# Substitutions in a minibinder against a Cupriavidus response regulator

The target was a response regulator transcription factor from Cupriavidus.

Target sequence: MPNPSTLVPLISVVEDDPGVRTALGGLIRSLRLPVALYATPRAFLQSAKLAATTCLIADIELPLMSGFALYASLLAAGYRMPVIFMTAAADDACREQAALLHAAALLEKPFLPSAMVGAIEHALAISPS

Starting binder sequence: DDDDDDDEKVYIFPGGKVKVVVRKNKDGSKTYLLTLGAILYEIPSIERLKRFIEGQRKIFKEEGFTEEEVEKYLSEEVIKKIEEDNN

All structures were computed, and every effect on binding was a judgment drawn from a prediction model's assessment of the interface, not a measurement.

## The binder's 36–41 segment and helices

The first variant introduced L36F and Y41F into the starting design, the initial template, and the modelled interaction became far weaker. In the template, binder Leu36 lay in a loop against target Ala23, and binder Tyr41, on strand 4, rested on target Pro113. The variant could not be placed reliably on the target, so its contacts are unknown. A rigid ring at position 36 may have fitted poorly, or the tyrosine hydroxyl may have mattered, but the two effects could not be separated.

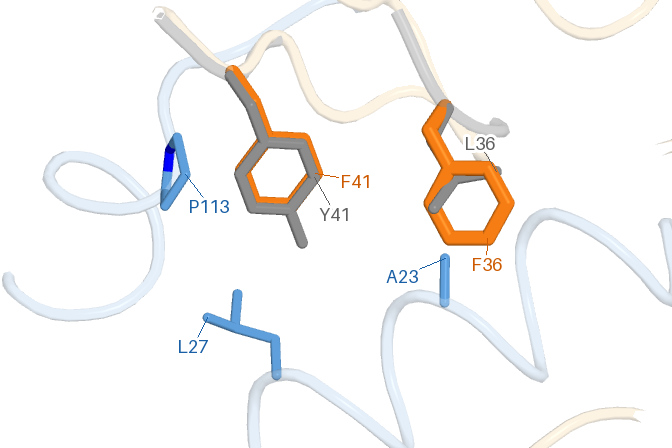
Binder substitutions L36F and Y41F with target Ala23, Leu27 and Pro113, showing old side chains in gray, new ones in orange and target residues in blue. Only one of the repeated predictions is pictured each time, with dashes for its possible hydrogen bonds; the text goes by what most predictions agree on, which may be fewer bonds.

Combining Y41R with F60L was predicted to destabilize the complex severely. Binder Tyr41 had covered target Pro113, while binder Phe60, in helix 1, had lain over Gly19 and Thr22 of a target helix. Again no dependable arrangement of the two proteins emerged. Flat rings suit proline and the exposed backbone at glycine, so removing both rings plausibly cost the binder support on separate patches of the target.

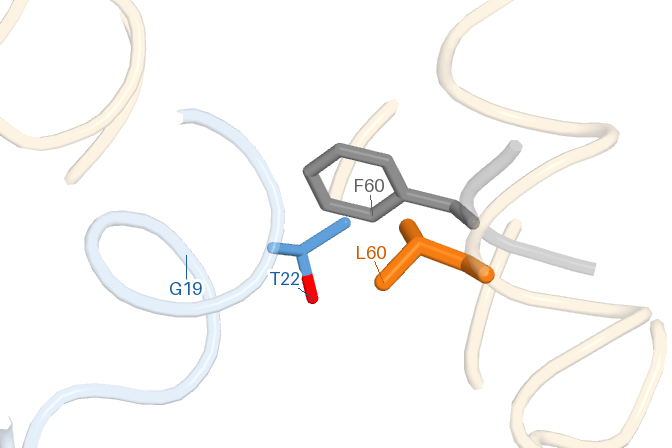
Binder substitution F60L, shown with target Gly19 and Thr22.

With V78M, the modelled interaction was essentially unchanged. Neither valine nor the longer methionine at this position in binder helix 3 made a lasting contact with the target, and the starting design remained the template.

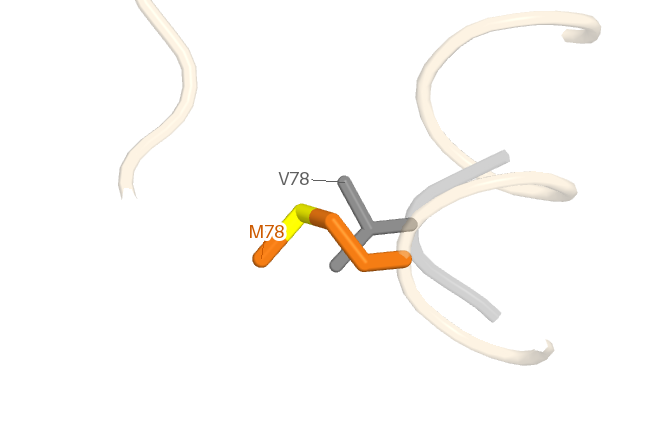
Binder substitution V78M, with no target residue near enough to be drawn.

## The patches around target Thr22 and Phe111

The single substitution F65W was predicted to stabilize the complex. Binder Phe65, a loop residue, had rested against target Pro18 and Thr22. Tryptophan kept the contact with Pro18, extended over target Gly19 and formed a hydrogen bond with Thr22, while binder Phe60 gained a contact with target Ala23. The indole offers a broader face than a phenyl ring and carries an NH donor, which probably suited a patch where proline and glycine lie near a threonine hydroxyl. This variant became the template.

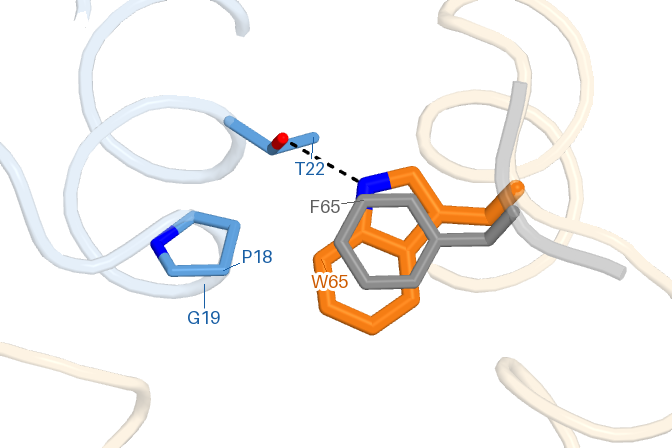
Binder substitution F65W beside target Pro18, Gly19 and Thr22.

When L40E and F60Y were made together, the modelled interaction got weaker. Binder Leu40, on strand 4, had formed a main-chain hydrogen bond with target Phe111 and laid its side chain against target Leu112. Glutamate preserved the hydrogen bond but gave up the nonpolar contact. Binder Tyr60 still covered target Gly19 and Thr22 and added a hydrogen bond to the Gly19 backbone, although it no longer reached Ala23.

Contacts also disappeared between binder Leu36 and target Ala23, binder Ala38 and target Phe111, and binder Glu42 and target Leu112. The new hydrogen bond apparently did not make up for the looser packing, though neither substitution could be blamed individually. Neither was kept.

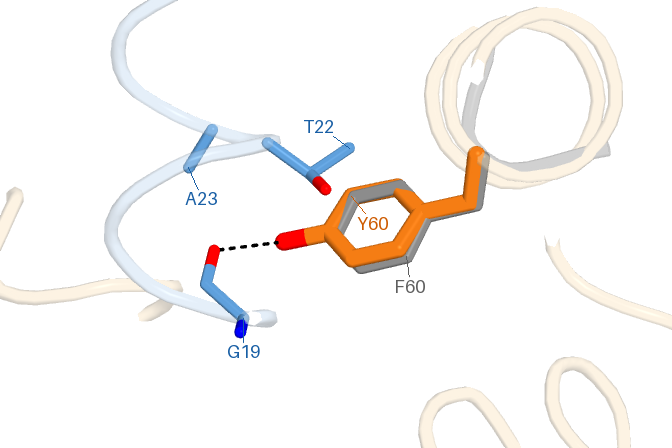
Binder substitution F60Y with target Gly19, Thr22 and Ala23.

The next variant carried T35D and E63D, and its modelled interaction was stronger. On binder strand 3, Thr35 had only grazed target Pro110, whereas aspartate settled against it. In binder helix 1, Glu63 had touched target Thr22 and formed a salt bridge with target Arg29. The shorter Asp63 lost that bridge but stayed against Thr22 and formed a hydrogen bond with it. Binder Ile59 also regained a contact with target Gly26 seen in the starting design.

A short hydrogen-bonding side chain may have served better here than a flexible salt bridge, but the gain could equally have come from position 35. Both aspartates joined Trp65 in the template.

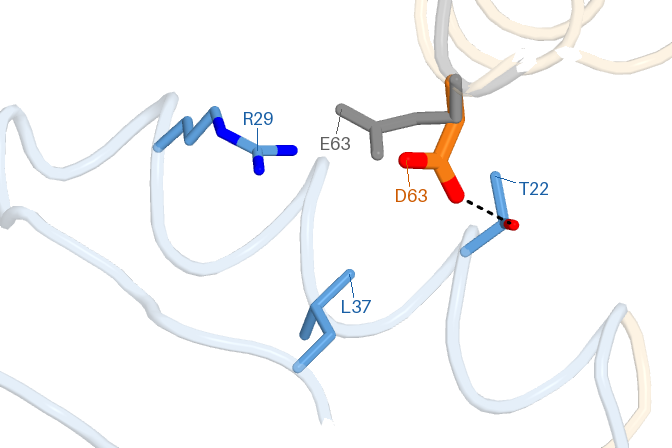
Binder substitution E63D with target Thr22, Arg29 and Leu37.

Pairing W65F with E83D made the modelled interaction much weaker. Phenylalanine at binder position 65 retained only the contact with target Pro18, losing the packing on Gly19 and the hydrogen bond to Thr22. Binder Tyr73, in helix 2, also came away from target Gly19. Position 83, in binder helix 3, had no persistent target contact with either acidic residue. The visible losses thus centered on position 65, although an indirect contribution from E83D could not be excluded.

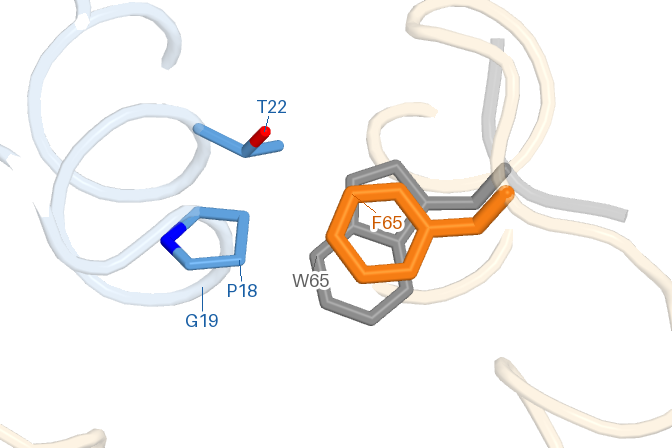
Binder substitution W65F with target Pro18, Gly19 and Thr22.

A variant bearing L40E and W65F was predicted to destabilize the complex greatly. Binder Glu40 again held the main-chain hydrogen bond to target Phe111 while losing the contact with Leu112. Binder Phe65 lay over target Pro18 and Gly19 but could not donate a hydrogen bond to Thr22, and binder Ile59 lost its contact with target Gly26. Both variants containing Glu40 had now fared poorly, consistent with a carboxylate being a poor neighbor for leucine, but L40E was not examined alone.

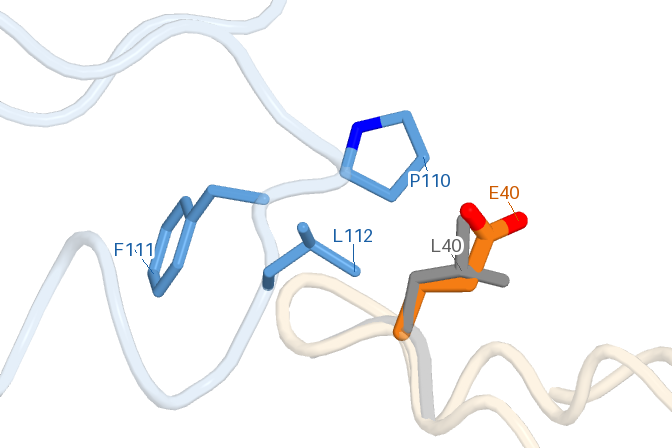
Binder substitution L40E alongside target Pro110, Phe111 and Leu112.

On its own, W65F weakened the modelled interaction. Binder Phe65 touched only target Pro18, without the Gly19 contact or the Thr22 hydrogen bond of tryptophan, and binder Ile59 again parted from target Gly26. This reversal showed that the predicted advantage of tryptophan persisted in the presence of Asp35 and Asp63. The penalty was smaller than in the two preceding variants, suggesting that E83D and L40E had each added to the loss. For E83D, no direct contact explained this. The template kept Trp65.

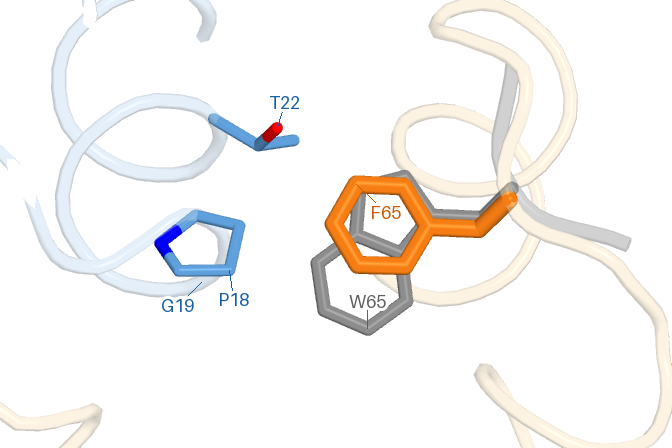
Binder substitution W65F, viewed with target Pro18, Gly19 and Thr22.

## The target's 17–27 stretch and the binder's strands, loops and helices

Introducing K30I left the predicted stability of the complex about where it was. This position on binder strand 3 engaged the target consistently with neither lysine nor isoleucine, so the added hydrophobic surface had no evident partner. The substitution was not retained.

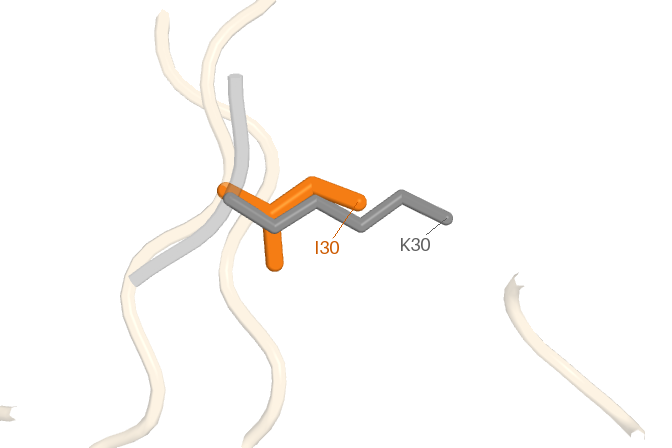
Binder substitution K30I, with no target residue within drawing distance.

Together, I39L and W65L produced a far weaker modelled interaction. Binder Ile39 projected from a loop into a hydrophobic cluster formed by target Ala23, Leu24, Leu27, Phe111 and Pro113, and leucine reached the same residues. Binder Leu65, however, merely brushed target Pro18, Gly19 and Thr22, which tryptophan had engaged closely.

The surrounding contacts shifted as well. Binder Asp63 exchanged its hydrogen bond to target Thr22 for a salt bridge with Arg29, and binder Tyr73 formed hydrogen bonds with target Asp17 and the Gly19 backbone. Packing was lost between binder Glu42 and target Leu112 and between binder Ile59 and target Gly26. Removal of the indole seems the likelier cause of the decline, but the different branching of Leu39 may also have mattered. The additional polar contacts did not rescue the variant, which was set aside.

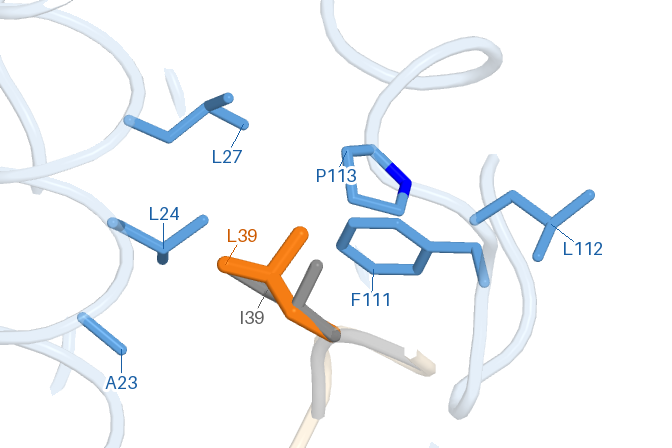
Binder substitution I39L among target Ala23, Leu24, Leu27, Phe111, Leu112 and Pro113.

The substitution I59D was predicted to destabilize the complex. From binder helix 1, Ile59 had lain against target Gly26, whereas aspartate made only glancing contact with Gly26 and Thr22. A glycine leaves a shallow spot on a helix that a bulky nonpolar neighbor can cover. Aspartate is smaller and costly to remove from water, which probably made it a poor replacement. Ile59 stayed in the template.

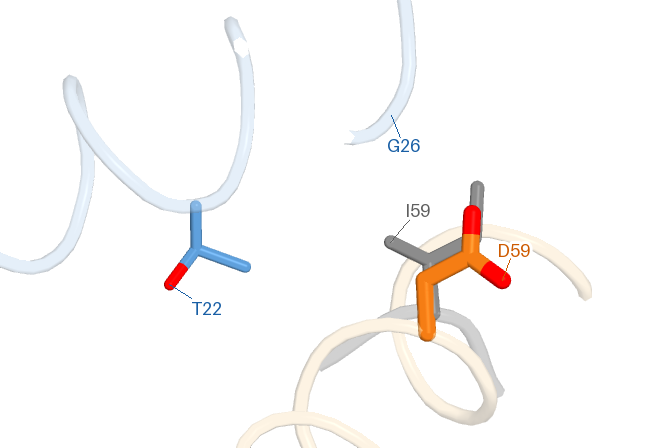
Binder substitution I59D opposite target Thr22 and Gly26.

After G37K, the modelled interaction became much weaker. Binder Gly37, in the loop leading to Ile39, had only skimmed target Val20. Lysine lay against target Val20 and Asp17 and formed a salt bridge with the latter, so the contacts alone did not account for the result. Glycine may have allowed a loop conformation that lysine adopts less readily. Target Asp17 also already had a partner in binder Lys17, and a second positive charge nearby may have been unfavorable. The glycine was kept.

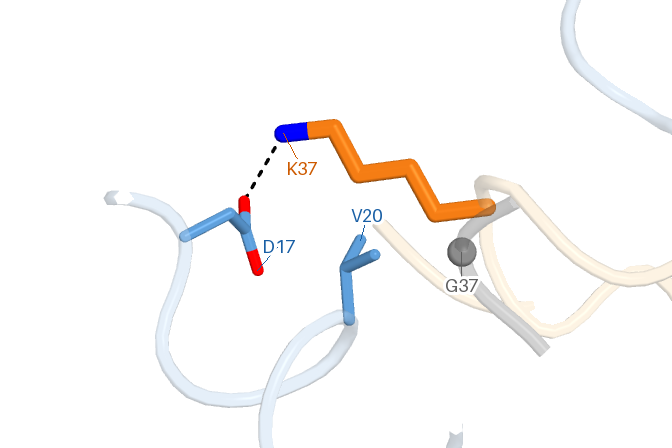
Binder substitution G37K next to target Asp17 and Val20.

No appreciable change in predicted binding followed D1S. The binder's first residue, at the tip of its acidic N-terminal stretch, formed no stable contact with the target as either aspartate or serine, and the template stood.

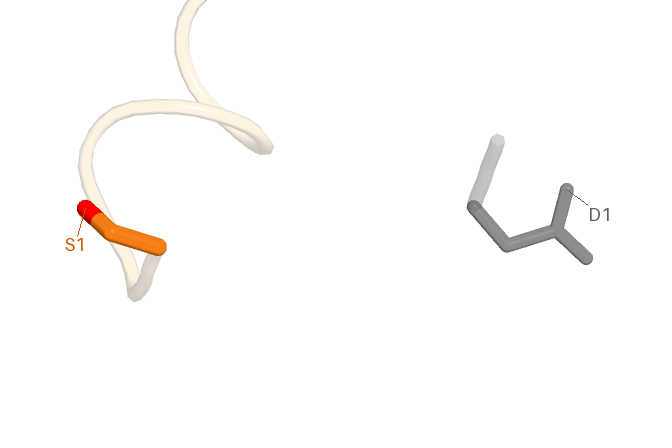
Binder substitution D1S, with the earlier binder superimposed on the new pose and no target residue close enough to show.

The charge reversal E76K was predicted neither to stabilize nor to destabilize the complex noticeably. Position 76, in binder helix 3, lacked a regular target partner before and after, which probably explains why the sign of its charge mattered little. Lysine was not carried forward.

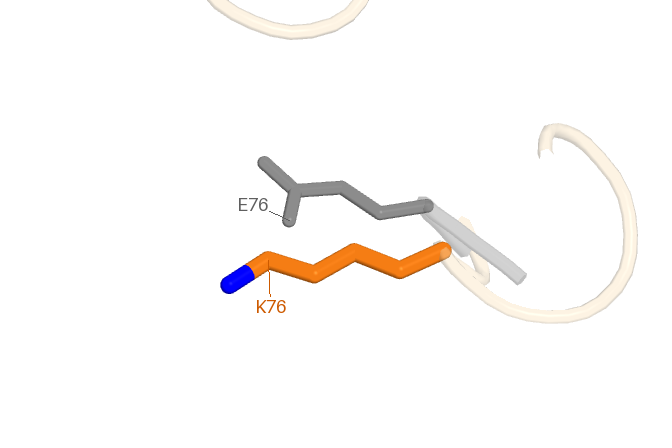
Binder substitution E76K, with no target residue near enough to appear.

A variant with E8D and K80E gave a modelled interaction of similar strength to that of the template. It shortened an acidic side chain on binder strand 1 and reversed a charge in binder helix 3, but neither site held a contact with the target in either form. Both substitutions were left out.

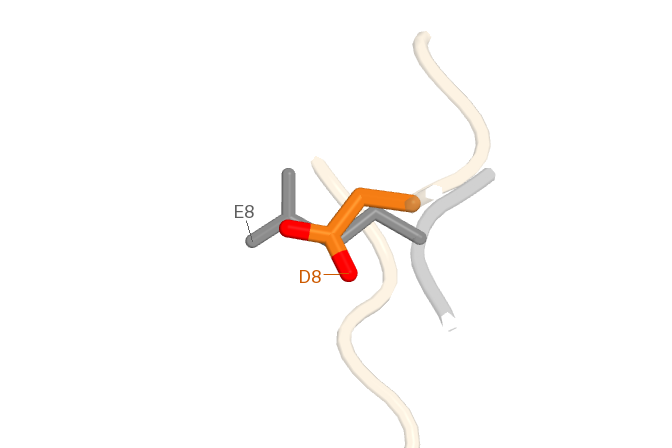
Binder substitution E8D, with no target residue in drawing range.

For G55E, the predicted stability of the complex was roughly unaltered. Position 55 shared binder helix 1 with the interface residues Ile59, Phe60 and Asp63, yet neither glycine nor glutamate there made sustained contact with the target. Unlike binder Gly37, this glycine could apparently give way to a long, charged side chain at little cost. The template was not changed.

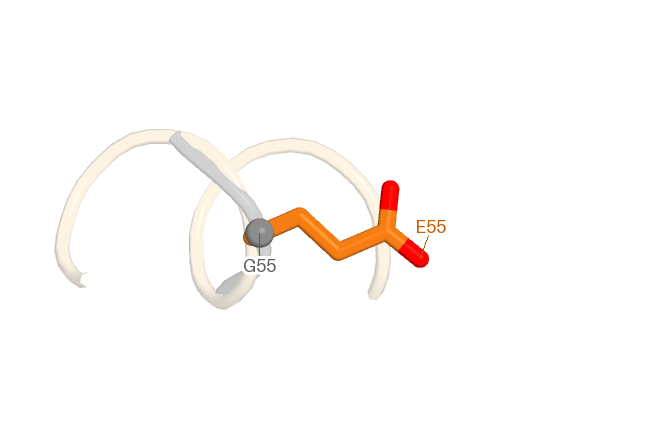
Binder substitution G55E, with no target residue sufficiently close to be drawn.

## The interface as a whole

The best design overall carried T35D, E63D and F65W. Its modelled interaction was far stronger than that of the starting design, and its interface was predicted with confidence.

Final binder sequence: DDDDDDDEKVYIFPGGKVKVVVRKNKDGSKTYLLDLGAILYEIPSIERLKRFIEGQRKIFKEDGWTEEEVEKYLSEEVIKKIEEDNN

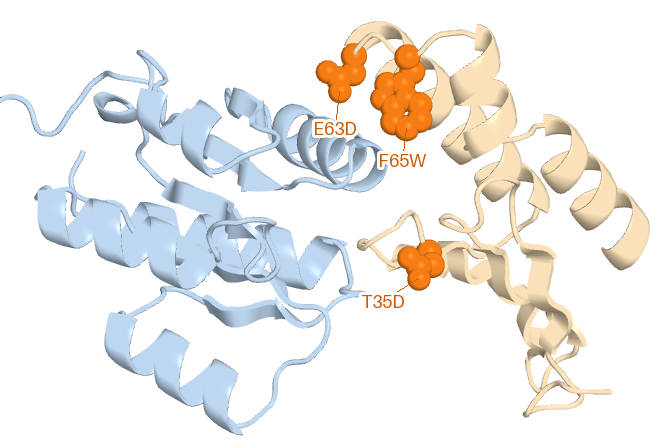
The whole final complex, with the target in pale blue, the binder in pale orange and the side chains changed by T35D, E63D and F65W as orange spheres.

The predictions favored a binder that engaged both the target helix beginning at Pro18 and the target loop from Lys109 to Pro113. Binder Ile39 bridged the two with a branched hydrophobic side chain. On either side of it, Ala38 and Leu40 formed main-chain hydrogen bonds with target Phe111. Binder Leu36 met target Ala23, binder Leu40 and Glu42 met target Leu112, binder Tyr41 covered target Pro113, and binder Lys17 paired with target Asp17. These residues were all present from the start, and their individual contributions were not isolated.

Along the target helix, the clearest predicted preference was for tryptophan at binder position 65, a broad ring able to cover Pro18 and Gly19 while hydrogen bonding to Thr22. Nonpolar isoleucine was preferred to aspartate at binder position 59, over target Gly26, and the best design kept the binder's aromatic Phe60 and Tyr73 against target Gly19. Aspartates at binder positions 35 and 63, contacting target Pro110 and Thr22 respectively, were favored as a pair.

The predictions argued against a smaller side chain at binder position 65, aspartate at 59 and lysine in place of Gly37. On the less direct evidence of paired substitutions, they also disfavored glutamate at 40 and the combinations L36F with Y41F and Y41R with F60L. Substitutions confined to positions without target contacts offered no predicted gain, and new salt bridges or hydrogen bonds were not enough to improve variants that also lost close nonpolar packing.